# Successive replacements in a minibinder against a lipocalin-like protein

An isoleucine set in a glycine-rich loop was the most distinctive residue of the site on this target, a lipocalin-like domain-containing protein from Flavobacteriaceae. Nearby lay strands bearing aromatic and polar side chains, and a loop with two cysteines and an aspartate.

Target sequence: MKNYLRPFLLVIVFVSCSNNDDDIDNQLVGSWNWLESSGGIAGSTTTPTSTGNTISVVISTNSLKQFTNGNLTFETNYTIEVRKSEIFGGQREMIIYENGFKQSFERKGNKLILYGECNDCFQSEYEKG

The starting binder, a helical design of 86 residues: SERERRIARVKGELRELARRMKETVRRYVEGGGSPEARREARRELEELLRELEGLADEVSELNSQQLAENYQEIKGLIEEYLEEVQ

Here is the predicted structure of the unmutated complex.
Amino acid sequence: MKNYLRPFLLVIVFVSCSNNDDDIDNQLVGSWNWLESSGGIAGSTTTPTSTGNTISVVISTNSLKQFTNGNLTFETNYTIEVRKSEIFGGQREMIIYENGFKQSFERKGNKLILYGECNDCFQSEYEKG
Amino acid sequence: SERERRIARVKGELRELARRMKETVRRYVEGGGSPEARREARRELEELLRELEGLADEVSELNSQQLAENYQEIKGLIEEYLEEVQ
Repeated sequence: MKNYLRPFLLVIVFVSCSNNDDDIDNQLVGSWNWLESSGGIAGSTTTPTSTGNTISVVISTNSLKQFTNGNLTFETNYTIEVRKSEIFGGQREMIIYENGFKQSFERKGNKLILYGECNDCFQSEYEKG
Repeated sequence: SERERRIARVKGELRELARRMKETVRRYVEGGGSPEARREARRELEELLRELEGLADEVSELNSQQLAENYQEIKGLIEEYLEEVQ
């Protein structure tokens, strides 16, 4: 019986698995599967079923990548800042993207909700992957 | 800023197209799906789609995530209704 050596994957980069749920970075960091979006100009609701698309978002400490049907479709660095929210009416922590787009957010257990901070923006719900 | 004013203008145009689309659909439903109601709805929806597509280059140039999402939202709805009134 032949013995084959498989390609070597020795480089192990230990990414800290933070369990600090009170940290804002911990609330966002992770892989997220898109469940639904609602809002827009027409008050539409979209889902993976209604669009035929699978969306996932990988959020790191200072960057975010969005994949649509397994393909990278959006990537940005971001910061967290406290700003007045158009959605909630008071001061609120927000994701500020490099292009100036802003989203407030809410973590409910394994769900993450991102709120586009503009008129006719979308609210998008995700589940931890 | 000029970019922000252009974004606001294009968003206003998208809102107006959405309002007209909703009114077209309402009239189609009130017409009971008659052949005349279908032809009128199809004509109106095709006009709305042409007007919407006339915004495509400016939506792309402005590079606004919100405008792009709103554009695709309205385009998808018009195309879906056009399939319905075939």

Structures and outcomes alike were computed, by comparing predicted interfaces, and nothing was measured. A script made each set of replacements on the incumbent, the best binder so far. The starting design had no reliable placement on the target.

## Trial 1: K11L+Q66Y

Binder K11 in helix 1 and Q66 in helix 3, neither with assignable contacts, became leucine and tyrosine. The pair was expected to weaken the complex. The added hydrophobic surface produced no settled pose, and the starting design stayed.

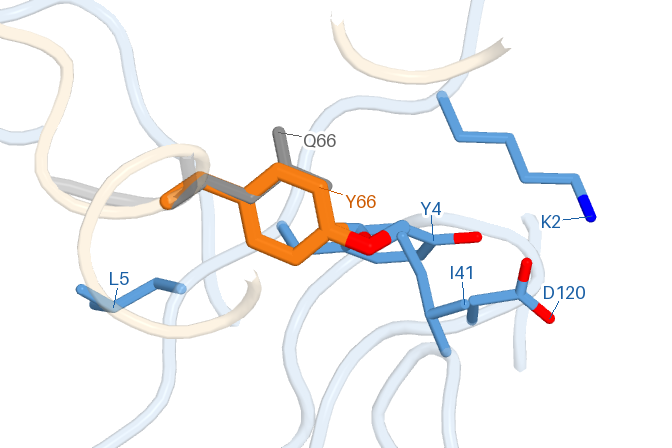
Q66Y near target I41 and D120, with the old binder laid onto the new pose, the old side chain gray, the new one orange and target residues blue. Each close-up shows one of several predicted models, with close polar atoms joined by dashes; the description keeps to bonds found in a majority of the models.

## Trial 2: Q66Y+I74V

The same tyrosine came with a shortening of binder I74 in helix 3, again with no known contacts to lose. Compared with the incumbent, the prediction was weaker. The binder remained unplaced, so contacts offered no explanation.

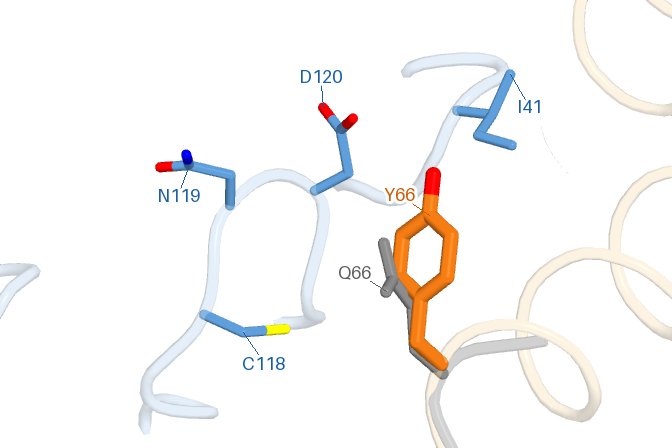
Q66Y near target I41, C118, N119 and D120, with the old binder laid onto the new pose.

## Trial 3: N70K+E73P

Binder N70 and E73, neighbors on helix 3 without defined partners, became lysine and proline. Against the target, this variant was predicted to perform worse than the incumbent. No reliable pose emerged, and proline, lacking a backbone NH, may have disturbed the helix.

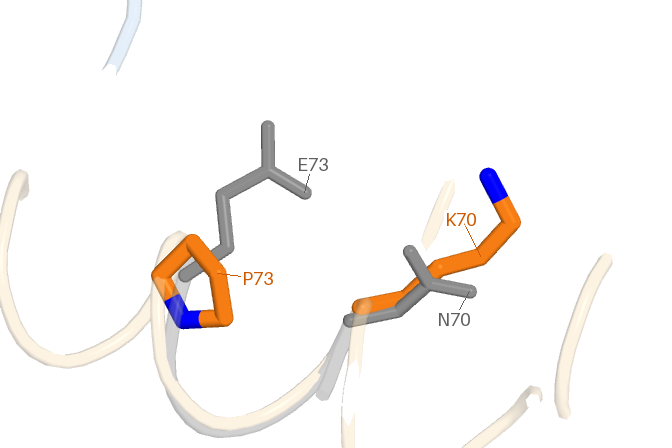
E73P and N70K, with the old binder laid onto the new pose and no target residue close enough to draw.

## Trial 4: K11R+R15D

In the still unplaced helix 1, binder K11 kept its charge as arginine while R15 reversed its own. Predicted binding went down. With neither version convincingly docked, the loss could not be traced to a contact.

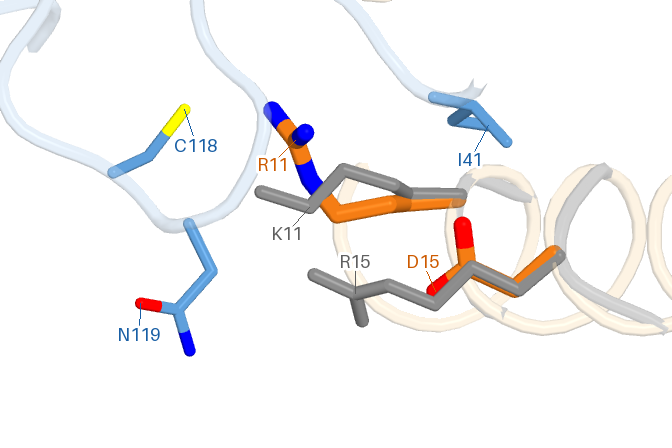
K11R and R15D near target I41, C118 and N119, with the old binder laid onto the new pose.

## Trial 5: E69K+E73A+L77V

These replacements removed two acids and shortened a leucine along one face of binder helix 3, whose partners were unknown. The result was a looser predicted binder than the incumbent. Its placement stayed uncertain, as did the cause.

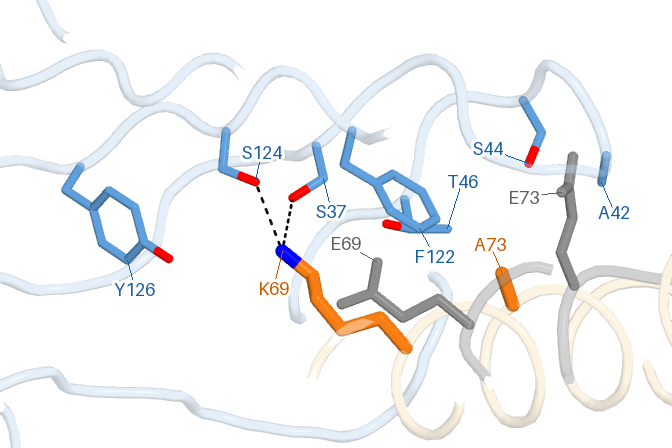
E73A and E69K near target S44, T46, F122 and S124.

## Trial 6: N70S+E73Q

Binder N70 shrank to serine and E73 became its neutral amide, neither having established contacts. The pair was expected to make the complex weaker. Even these mild polar changes left the binder without a defined position.

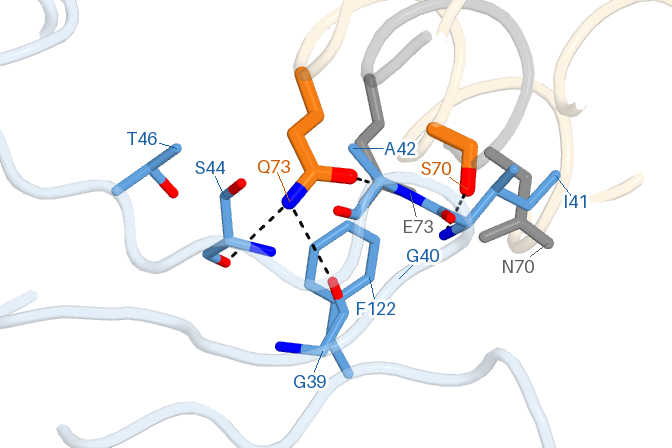
E73Q and N70S near target G40, I41, S44 and F122.

## Trial 7: L14F+E73F+L77E

Phenylalanines replaced binder L14 in helix 1 and E73 in helix 3, and L77 became acidic; none had identifiable partners. Next to the incumbent, the modelled complex was weaker. No trustworthy interface appeared to explain why, and the starting design remained the incumbent.

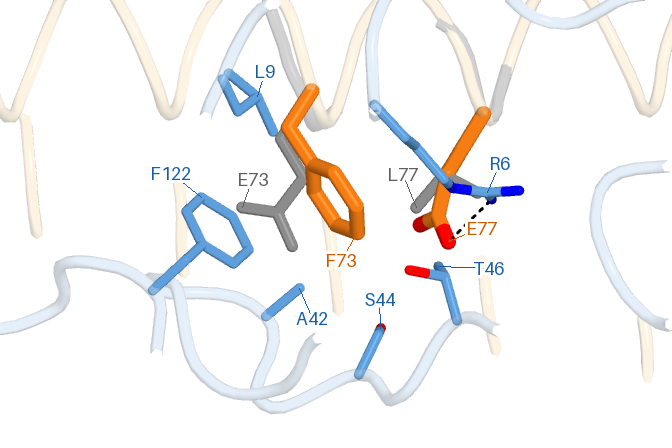
E73F and L77E near target A42, S44, T46 and F122, with the old binder laid onto the new pose.

## Trial 8: A68Y+G76A

Two small residues of binder helix 3, A68 and G76, neither yet placed against the target, were enlarged. This variant was predicted to perform far better than the incumbent, and took its place.

The binder now had a well-defined pose. Y68 brushed target N53, Q66 and T68, while A76 packed against target T51. Such light contacts hardly explained so large a gain. Alanine favors a helix more than glycine does and may have steadied helix 3, but the two replacements could not be credited separately.

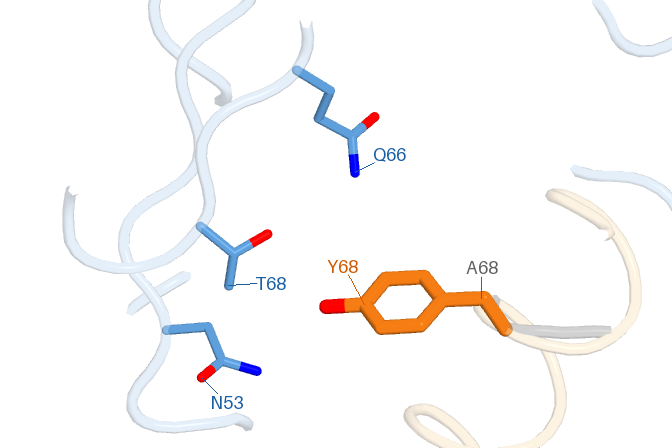
A68Y near target N53, Q66 and T68, with the old binder laid onto the new pose.

## Trial 9: Q65M+Q72M

Two glutamines in helix 3 became methionines. Binder Q65 had hydrogen-bonded to target Q66 and rested on target F101, while binder Q72 had hydrogen-bonded to target N53. Computed binding went up, and both replacements were carried forward.

M65 packed against target F74 and F101, and M72 spread across target W34, T51, N53 and I55. Flexible nonpolar side chains plausibly covered these surfaces well enough to offset the lost hydrogen bonds, though either might have supplied the gain. Elsewhere, binder K11 left target D120, and binder Q66 left target C118 and N119.

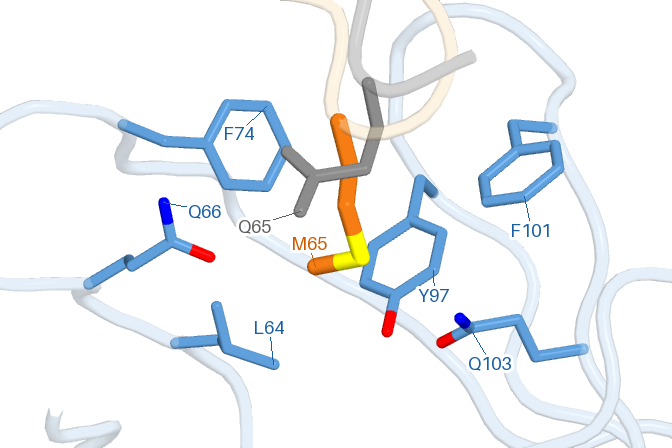
Q65M near target Q66, F74, Y97 and F101.

## Trial 10: S64G+Y68K

Binder S64, in the loop before helix 3, had grazed target F74 and N99. Binder Y68 by now both packed on target T68 and hydrogen-bonded to it. With glycine and lysine there, the design was predicted to bind more loosely, and the incumbent stayed.

Neither new residue held a steady contact. Binder Q66 and N70 gained backbone hydrogen bonds to target F122 and D120, respectively, but binder N63 and E69 lost their bonds to target E75 and S124. Removing the ring, loosening the loop, or both may have shifted the helix.

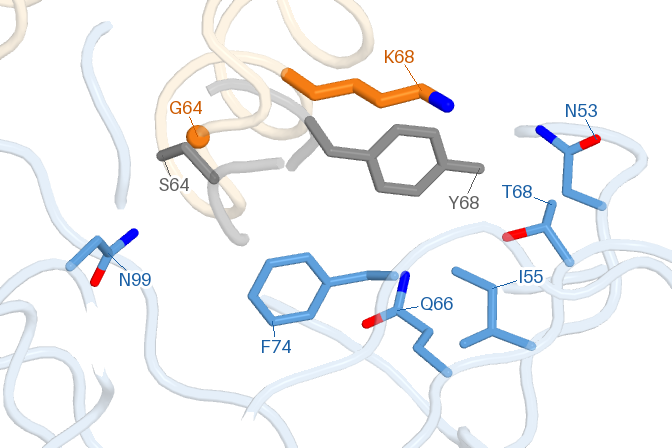
Y68K and S64G near target Q66, T68, F74 and N99.

## Trial 11: R3Q+M72F

Binder R3 in helix 1 had only skimmed target N99, whereas M72 lay across target W34, T51, N53 and I55. Glutamine and phenylalanine in their places were expected to weaken the complex, and were not kept.

Q3 made no lasting contact, and F72 retained only target N53, although binder E73 gained packing on target G40. A rigid ring probably could not follow this surface as methionine had, though R3Q may have contributed.

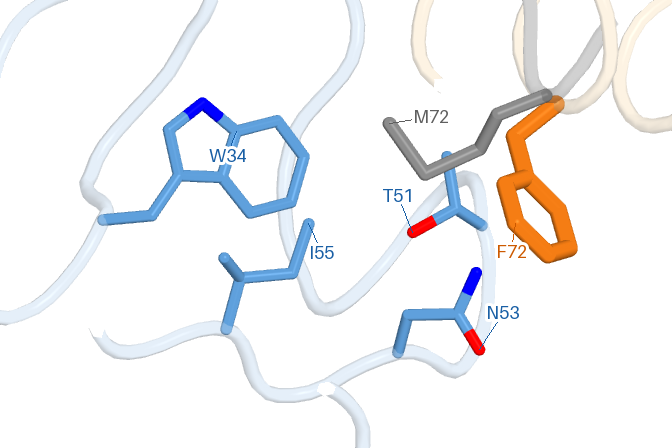
M72F near target W34, T51, N53 and I55.

## Trial 12: S60L+M65Q

Binder S60 in helix 2, which had no steady partner, became leucine. M65, lying on target F74 and F101, reverted to glutamine. Relative to the incumbent, the predicted complex was stronger, and both replacements were retained.

L60 packed on target T73, extending the interface to helix 2. Q65 kept the contact with target F74 and hydrogen-bonded to target Q66 and Y97. Methionine and glutamine had now each appeared at position 65 in an improved design, so the position seemed tolerant, and the accompanying M72 and L60 may have mattered more.

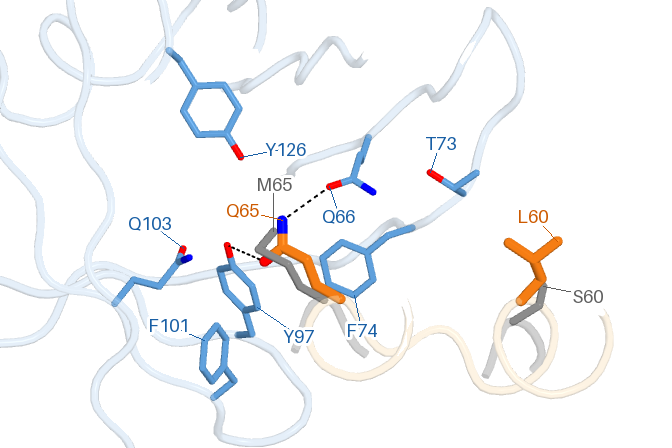
M65Q and S60L near target Q66, T73, F74 and Y97.

## Trial 13: A18G+K22L+L77E

In helix 1, binder A18 had lightly touched target I41, and K22 both I41 and A42. In helix 3, L77 had packed on target S44. The triple variant was predicted to perform far worse than the incumbent, and was dropped.

G18 and L22 held no steady contacts, while E77 hydrogen-bonded to target S44. Despite some new contacts elsewhere, binder N70 lost its bond to the backbone of target I41 and its packing on target F122, and binder Q65 lost its bond to target Q66. Glycine may have softened helix 1, or the new acid may have unsettled the fit against the glycine-rich loop.

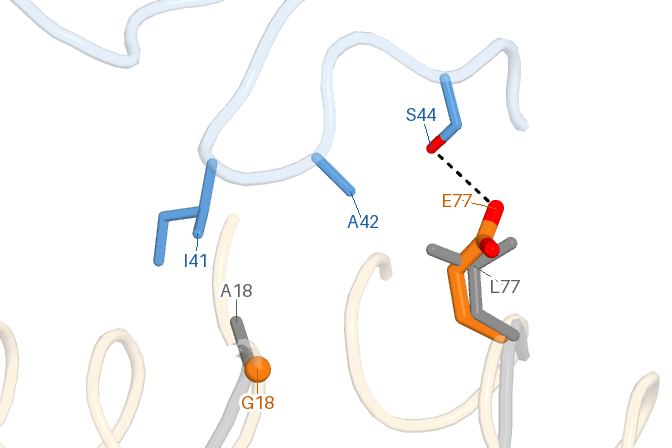
L77E and A18G near target I41, A42 and S44.

## Trial 14: E69Q+E73K

Binder E69 had packed on target F122 and hydrogen-bonded to target S124. Binder E73 had nestled against target G40, T46 and F122, hydrogen-bonding to the loop backbone from I41 through S44 and to the S44 side chain. With one acid neutralized and the other reversed, predicted binding fell sharply, and the incumbent stood.

The pose itself was no longer reliable. Backbone NH groups in such a loop can cradle a carboxylate, and lysine cannot accept their hydrogen bonds. That made E73K the likelier cause, although it was not tested alone.

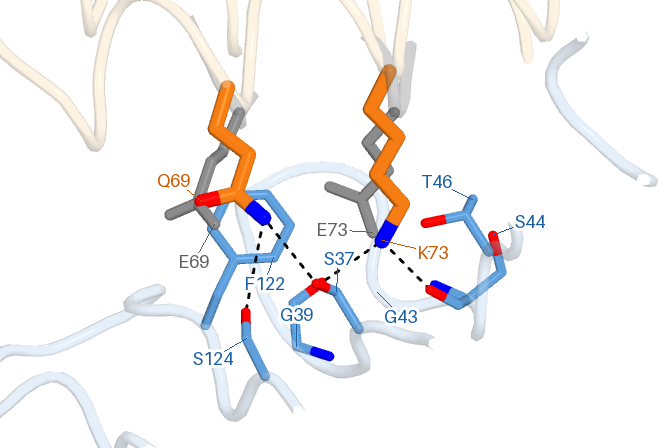
E73K and E69Q near target G43, S44, T46, F122 and S124.

## Trial 15: A18V+K22E+Q66L

Binder A18 and K22 had made only glancing contact with the target's glycine-rich loop, and binder Q66 had rested on target F101. Valine, glutamate and leucine in these places gave a tighter predicted binder, which became the incumbent.

V18 packed on target I41 and A42, and L66 on target C118, C121 and F122. E22 had no steady partner, and binder Q65 lost its bond to target Q66. Better nonpolar cover of the two loops probably accounted for the gain, with each replacement's share unresolved.

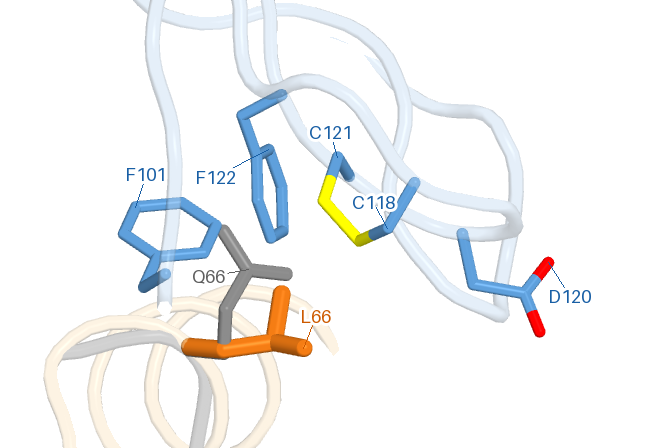
Q66L near target F101, C118, C121 and F122.

## Trial 16: R15E+L60F+L66I

Binder R15 had packed on target I41 and formed a salt bridge with target D120. Binder L60 had lain on target T73, and L66 on the target's cysteines and F122. The three replacements were expected to weaken the complex greatly, and were discarded.

No dependable pose survived. Glutamate at position 15 would have faced a like charge on target D120, a plausible cause, but the bulkier F60 or beta-branched I66 could also have fitted poorly.

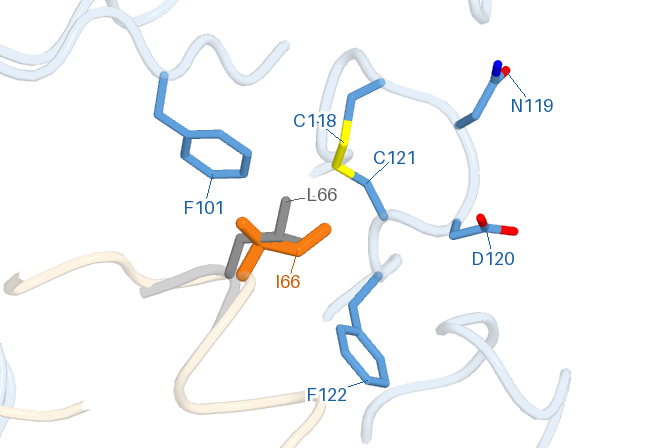
L66I near target C118, D120, C121 and F122.

## The final design

The best design came from trial 15 and carried A18V+K22E+S60L+Q66L+A68Y+Q72M+G76A. It had a well-defined modelled interface and was predicted to bind far better than the start.

Final sequence: SERERRIARVKGELRELVRRMEETVRRYVEGGGSPEARREARRELEELLRELEGLADEVLELNSQLLYENYMEIKALIEEYLEEVQ

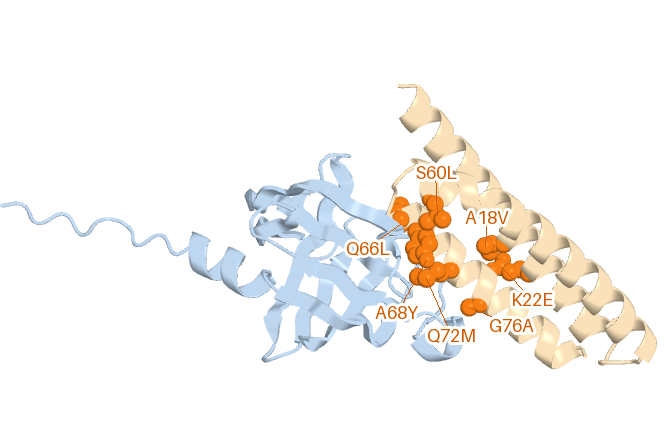
The final complex, with the target pale blue, the binder pale orange and side chains differing from the start shown as orange spheres.

## What the target wanted

The predictions favored a binder that presented helix 3 with a polar core of contacts. Binder E73 engaged the backbone of the target's glycine-rich loop, N70 the backbone of target I41, and E69 target S124, all three also packing on target F122. Every variant altering these residues scored worse, though always with other replacements present. Binder R15 supplied a positive charge opposite target D120, while N63 and Q65 bonded to the target's E75 backbone and Y97.

Around that core, the predictions favored mostly nonpolar binder side chains: V18 on target I41 and A42, L60 on target T73, L66 on the cysteines and F122, flexible M72 on target N53 and I55, small A76 on target T51, and L77 on target S44. Binder Y68 offered target T68 both packing and a hydrogen bond.

On the evidence of combined replacements, the predictions argued against acids at binder positions 15 and 77, lysine at 68 or 73, phenylalanine at 72, and glycine at 18 or 64.